User: What surface does this 92-residue minibinder cover on its target, a thioredoxin domain-containing protein from Neisseriaceae?

Target sequence: MKKYVGLAALLAAAPLYAADLVNHADNRPASLDTGAQKRVQVVNVWATWCVPCRREMPALSQWYAAEKRQRRGVRVEMAGVALDKPADVSRFLQSVPVRYPILRYTGNDSTAWMRGLGNPTGALPFTVIRAPACGNYRKALLGEVSPQQLTQAVEAAAAQCRAG

Starting binder: MKVMIFLEEVNDEILKELENNGTVTLEVPGEPIITLKFYALPPESEDKKRIYAFLTEGEVDEGLAKKLAKALHKKNGENPEDIDIDKYIAEQ

Predicted structure:
Amino acid sequence: MKKYVGLAALLAAAPLYAADLVNHADNRPASLDTGAQKRVQVVNVWATWCVPCRREMPALSQWYAAEKRQRRGVRVEMAGVALDKPADVSRFLQSVPVRYPILRYTGNDSTAWMRGLGNPTGALPFTVIRAPACGNYRKALLGEVSPQQLTQAVEAAAAQCRAG
Amino acid sequence: MKVMIFLEEVNDEILKELENNGTVTLEVPGEPIITLKFYALPPESEDKKRIYAFLTEGEVDEGLAKKLAKALHKKNGENPEDIDIDKYIAEQ
């Protein structure tokens, strides 16, 4: 019964590179994991062929630029997660540039991945405001979002971070 | 119940309406003008077609859901009589 010590050591070495996200700019692994850090994370999931995604992204970019000037007492970060191949994402961003970081989903089941973020159907666009270290705050917004909706959700998440 | 109505392709008329308004309006005889919100569904695999999903803003019964689905497919330039329309409707 004492022969499991070697198995535990092997398991600790194996899973470090199973990320389902990459940074679009350099193809390096990316993560939405905030650990224990109190921060508010805005995640926008989109695709290049998604018309309402294209409609909202300029306003999201402007919202993000203004949000970087806000003083909420907690860090607010944003990422756009594309569900397309690298070349399609690059081509799209030439015509619809944004100021927030772009990641790509590299897994094989984006609907299941989005379900874990609070999107039961996998429908796009999808925006989630999350603060896991702040009482596991999560606000899922399906469809096009307004700057006002984003500000309200981010302010609610930040308030929950400050209170705890 | 709210329903999603699916298209496998979207014609130029619907694309222009989505680009301008973010929604599509349908005229169904005997009903008020009905607005659908648009969503994109990623394909299950690279060889599957993209799915365009349209959600009713309010509650509809099964009869109206079928009329809306036929109207949307007709607006898309399809003949609804050539389509198994029930395959393109899902409850939410």

Reply: It covers a largely nonpolar patch formed by the target's Trp49 to Pro52, Ala123, Leu124, Leu142 and Gly143, with Arg55 and Lys85 at the margins. The binder's third strand lies across this patch, while its first helix meets Arg55 and a loop reaches Lys85. All the structures and outcomes here are computed from models of the interface, not measured.

User: What happens on changing the binder's tyrosine 39 to tryptophan?

Reply: The edit is predicted to weaken binding. Tyr39, on the third strand, rests against the target's Ala123, Leu142 and Gly143. With tryptophan, the binder has no reliable placement, which suggests the larger ring fits this site poorly.

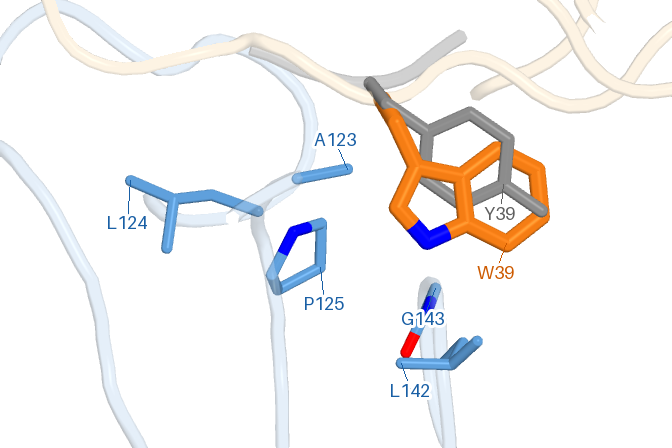
Tyrosine 39 to tryptophan, with the old side chain gray, the new one orange, and target residues, including Ala123 and Leu142, blue. These views use one predicted model apiece and draw its polar contacts as dashes; some don't hold up in repeat predictions, and the text doesn't count them.

User: And alanine 40 to serine?

Reply: This design underperforms the start in silico. Ala40 touches the target's Trp49 and Cys50, and its backbone hydrogen bonds to that of target Leu124. The serine version cannot be positioned with confidence, perhaps because a hydroxyl is costly to bury in such nonpolar surroundings.

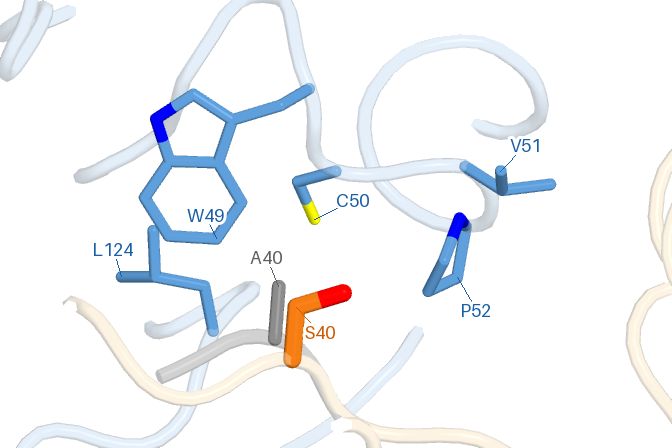
Alanine 40 to serine, beside target Trp49, Cys50 and Leu124.

User: How about glutamate 46 to arginine?

Reply: Weaker binding is predicted. Glu46, in the loop after the third strand, forms a salt bridge with target Lys85. Arginine would bring like charges together, a plausible reason why the modelled complex becomes uncertain.

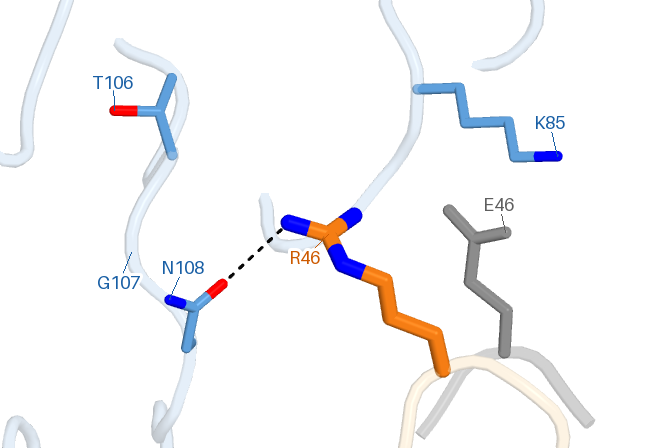
Glutamate 46 to arginine, with target Lys85 and Thr106 to Asn108.

User: What does methionine 4 to leucine do?

Reply: It underperforms in silico, and the binder's position is left unsettled. Met4 sits on the first strand and has no consistent contact with the target, so the contacts do not explain this result.

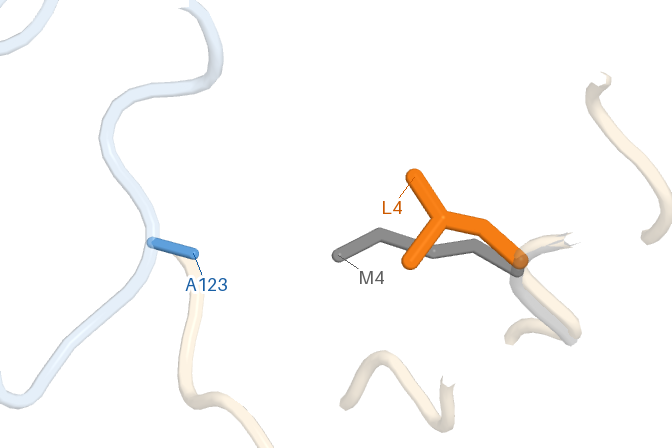
Methionine 4 to leucine, near target Ala123.

User: Suppose leucine 18 to alanine comes with asparagine 21 to aspartate?

Reply: Predicted binding is about the same. Both sit in the first helix. Leu18 leans on target Val51, whereas alanine only grazes Val51 and Arg55. Asp21 makes a backbone hydrogen bond to Arg55, which Asn21 merely brushes, and binder Phe38 picks up Val51. These shifts may cancel out. The starting sequence remains the working design.

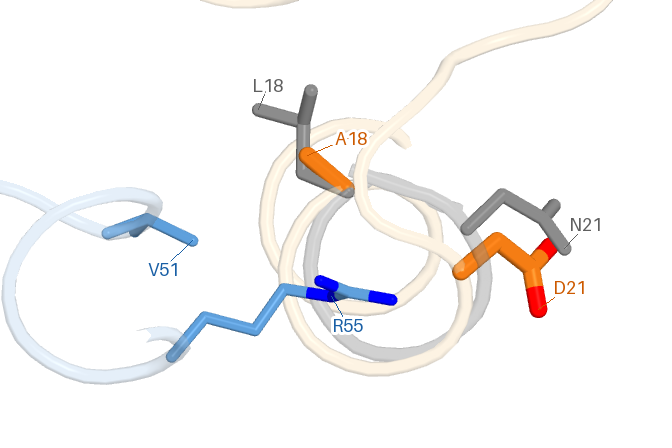
Leucine 18 to alanine and asparagine 21 to aspartate, with target Val51 and Arg55.

User: What about glycine 22 to leucine with leucine 41 to tryptophan?

Reply: Together they are predicted to weaken binding. Gly22, in a loop, skims the target's Arg55 and Glu144, while Leu41 on the third strand contacts target Ala123. No dependable arrangement emerges after the edits. Both add bulk, and losing glycine also restricts the backbone, so either could be responsible.

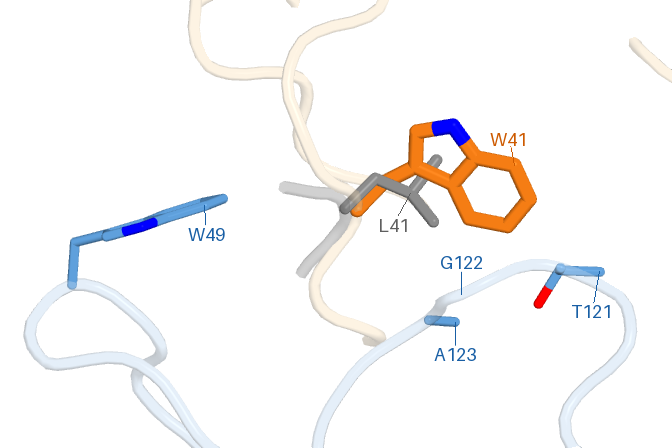
Leucine 41 to tryptophan, overlaid on the earlier design's pose, with target Trp49 and Thr121 to Ala123.

User: And alanine 40 to methionine?

Reply: This design outperforms the start in silico. Met40 keeps alanine's contacts with target Trp49 and Cys50 and the backbone bond to Leu124, and extends to Val51 and Pro52. Nearby, binder Phe38, Leu41 and Pro42 gain contact with target Val51, Thr121 and Trp49, respectively. A long, flexible, nonpolar side chain seems to fill space that alanine leaves open. Met40 enters the working design.

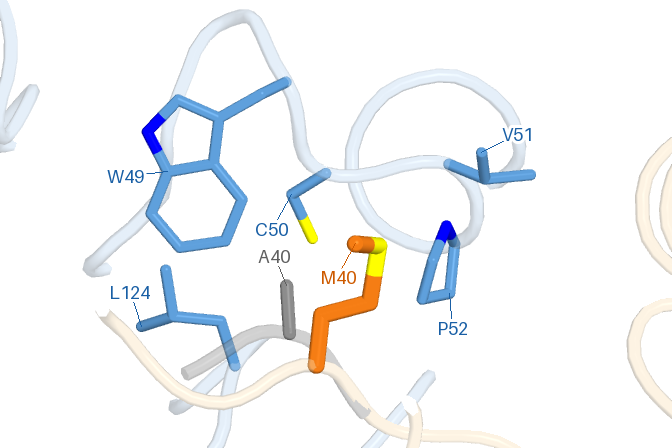
Alanine 40 to methionine, with target Trp49 to Pro52 and Leu124.

User: How does asparagine 21 to glutamate fare?

Reply: It comes out level with the working design in silico and is not kept. Asn21 now hydrogen bonds to target Arg55 through its backbone, and glutamate does likewise. That bond needs no particular side chain, which may be why the added charge matters little.

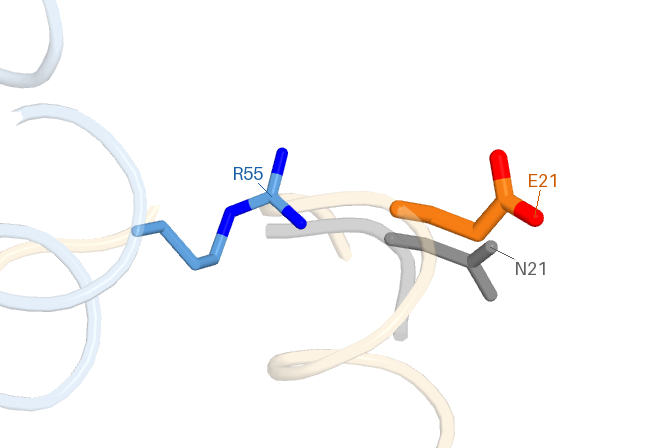
Asparagine 21 to glutamate, beside target Arg55.

User: What about leucine 18 to arginine plus arginine 50 to methionine?

Reply: The pair is predicted to weaken binding greatly. In the working design, Leu18 lightly touches target Val51 and Arg55, and the binder's loop residue Arg50 lies against target Trp49. The edited binder finds no convincing placement. Arg18 might be repelled by Arg55, but the effects of the two edits cannot be separated.

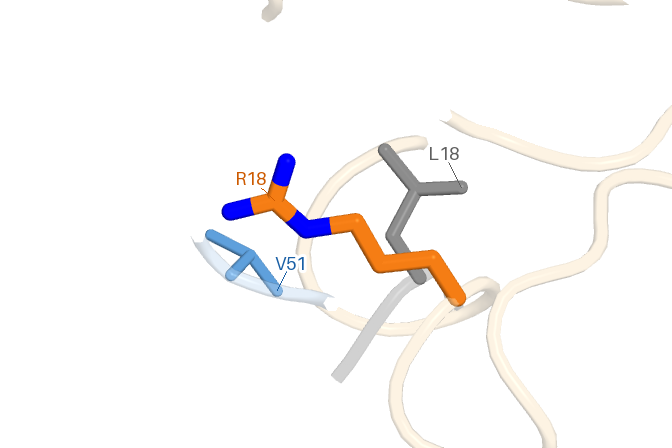
Leucine 18 to arginine, overlaid on the earlier design's pose, near target Val51.

User: And asparagine 21 to glutamate with arginine 50 to leucine?

Reply: Predicted binding hardly moves, so the working design stands. Position 21 retains its backbone bond to target Arg55, and Leu50 takes over arginine's contact with target Trp49. That contact apparently does not require a positive charge.

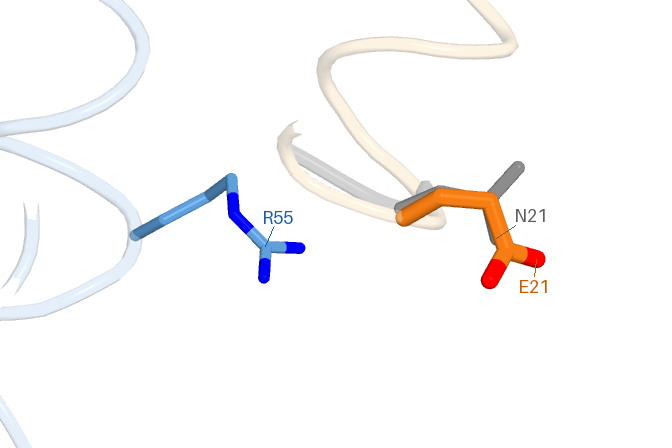
Asparagine 21 to glutamate, shown with target Arg55.

User: What if the edits are asparagine 21 to glycine and arginine 50 to asparagine?

Reply: The result is again a rough tie in silico, and neither edit is adopted. Even glycine keeps the backbone bond to target Arg55, and Asn50 still meets target Trp49. Binder Leu18 gains a backbone bond to Arg55 as Glu19 and Asn20 lose theirs, and Leu41 shifts from target Thr121 to Gly122. The contacts seem to be exchanged without net benefit.

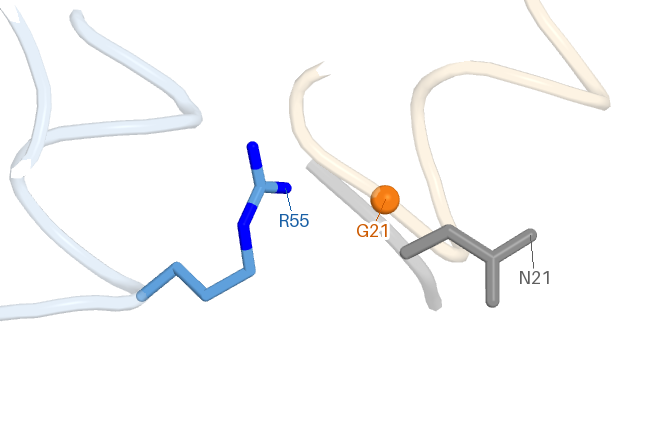
Asparagine 21 to glycine, beside target Arg55.

User: What comes of leucine 41 to phenylalanine?

Reply: It underperforms the working design in silico. Leu41 contacts target Thr121 and Ala123, and phenylalanine keeps both while adding Gly122, so the contacts alone do not account for the decline. A rigid ring may suit this target loop less well than leucine does.

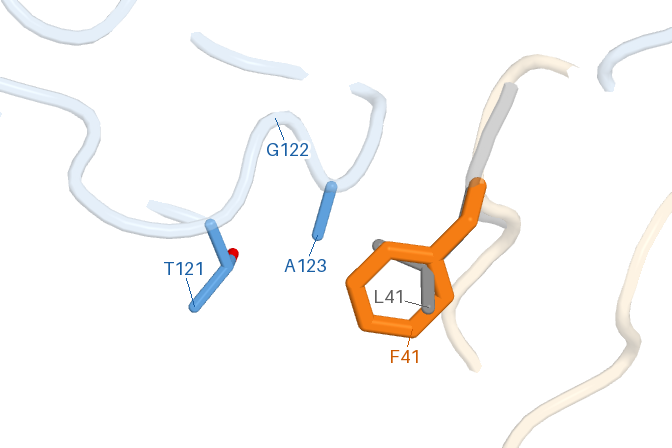
Leucine 41 to phenylalanine, against target Thr121, Gly122 and Ala123.

User: And tyrosine 39 to methionine?

Reply: This edit is predicted to strengthen binding greatly. In the working design Tyr39 reaches target Leu142 and Gly143, while methionine also engages Ala123 and Leu124. Binder Lys37 gains hydrogen bonds to the backbone of target Leu142 and Glu144, and binder Met4 meets Ala123, though Asn20 loses its backbone bond to target Arg55. A slim, flexible chain probably lets the strand settle better than either tyrosine or tryptophan does. Met39 joins Met40 in the working design.

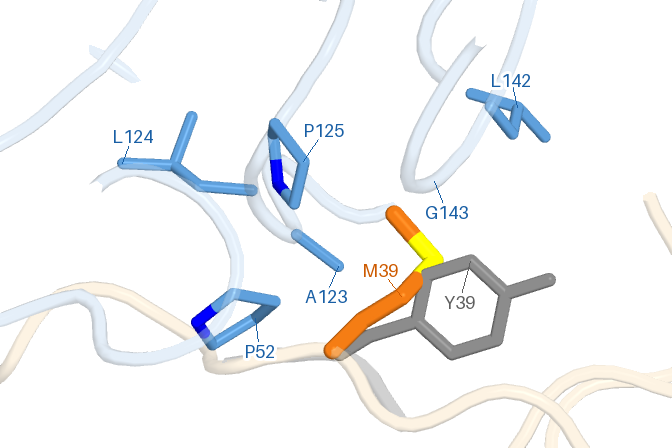
Tyrosine 39 to methionine, among target Ala123, Leu124, Leu142 and Gly143.

User: How about arginine 50 to proline with glutamine 92 to valine?

Reply: The combination outperforms the working design in silico, and both edits are carried forward. By this point Arg50 has no stable target contact, and proline restores packing against Trp49. At the binder's C-terminus, Gln92 touches target Leu142, whereas valine sits against Pro120. Both put compact nonpolar groups on nonpolar partners, which may help, but neither can be credited alone.

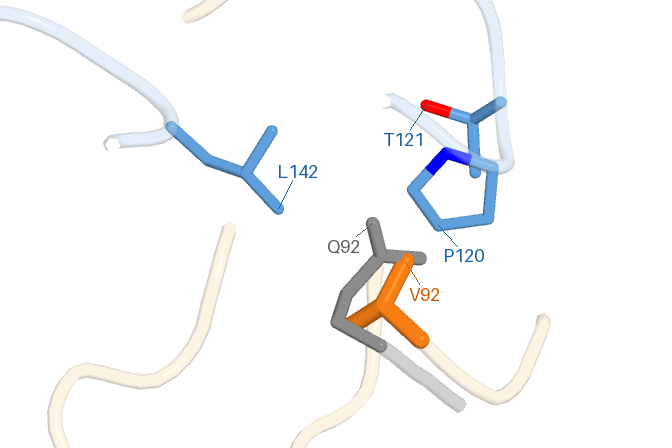
Glutamine 92 to valine, with target Pro120, Thr121 and Leu142.

User: What does proline 42 to tyrosine do?

Reply: Binding is predicted to weaken. Either residue at this loop position contacts target Trp49, but with tyrosine the neighbouring binder Pro43 loses its hold on that ring. The rigidity of Pro42 may keep the loop shaped around the tryptophan.

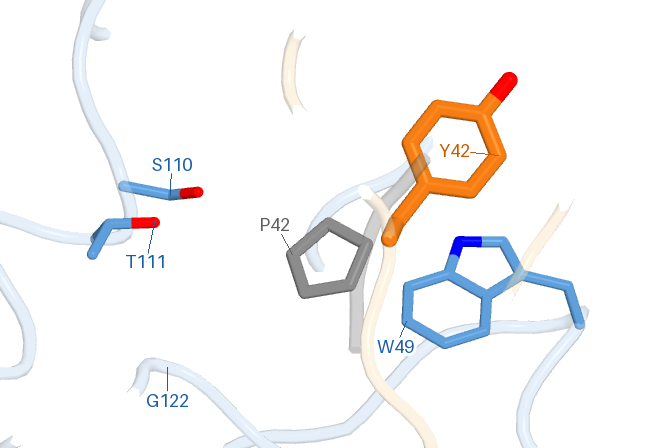
Proline 42 to tyrosine, with target Trp49, Ser110, Thr111 and Gly122.

User: And proline 32 to glutamate with methionine 40 to serine?

Reply: This design underperforms by a wide margin in silico. Position 32, in a loop, makes no lasting target contact with either residue. Ser40 retains target Trp49, Cys50 and the backbone bond to Leu124 but gives up Val51 and Pro52, and binder Leu41 loses target Gly122. The single edits at position 40 make serine the likelier cause, although an effect of Glu32 cannot be excluded.

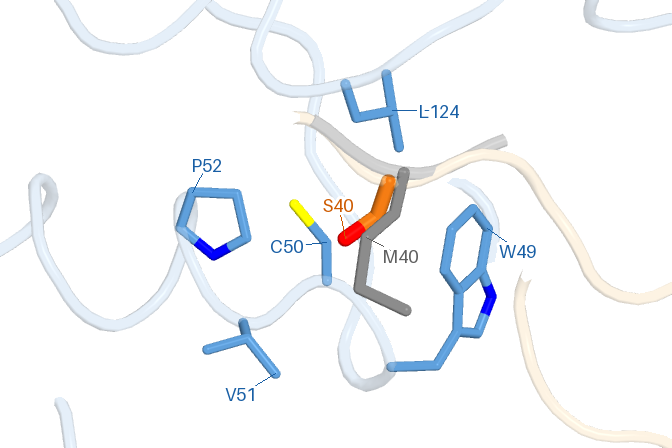
Methionine 40 to serine, with target Trp49 to Pro52 and Leu124.

User: Which design comes out best overall?

Reply: The one combining tyrosine 39 to methionine, alanine 40 to methionine, arginine 50 to proline and glutamine 92 to valine. It far outperforms the start in silico, and its interface is predicted with confidence.

Final binder: MKVMIFLEEVNDEILKELENNGTVTLEVPGEPIITLKFMMLPPESEDKKPIYAFLTEGEVDEGLAKKLAKALHKKNGENPEDIDIDKYIAEV

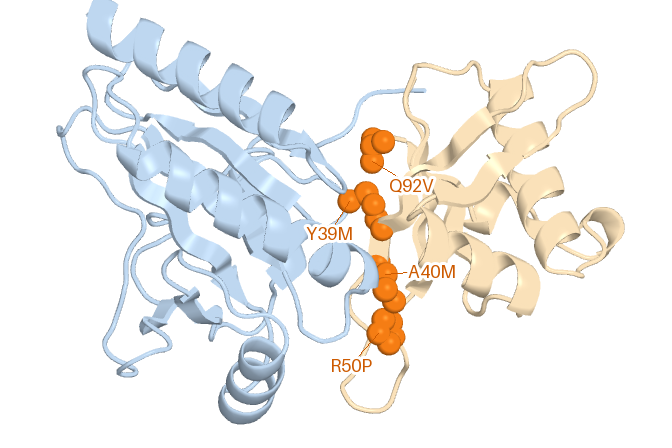
The whole final complex, with the target pale blue, the binder pale orange, and side chains that differ from the start as orange spheres.

User: So what does this target want from a binder?

Reply: The predictions favor a strand that bonds to the backbone of target Leu124 and carries flexible nonpolar side chains. Binder Met40 covers the target's Trp49 to Pro52, and Met39 fits among Ala123, Leu124, Leu142 and Gly143. Flanking them, Phe38 rests on target Val51 and Pro52, Leu41 lies along Gly122 and Ala123, and Lys37 donates hydrogen bonds to the backbone of Leu142 and Glu144.

Around that strand, the favored design sets prolines 42, 43 and 50 against target Trp49, an acidic residue at 46 opposite Lys85, and valine 92 against Pro120, though Pro50 and Val92 are supported only as a pair. Position 21 tolerates several side chains, probably because it reaches target Arg55 through its backbone.

The predictions disfavor aromatic rings at binder positions 39, 41 and 42, a small polar residue at 40, a positive charge at 46 and leucine at 4. Added bulk appears to pay where a side chain can bend to follow the target's surface.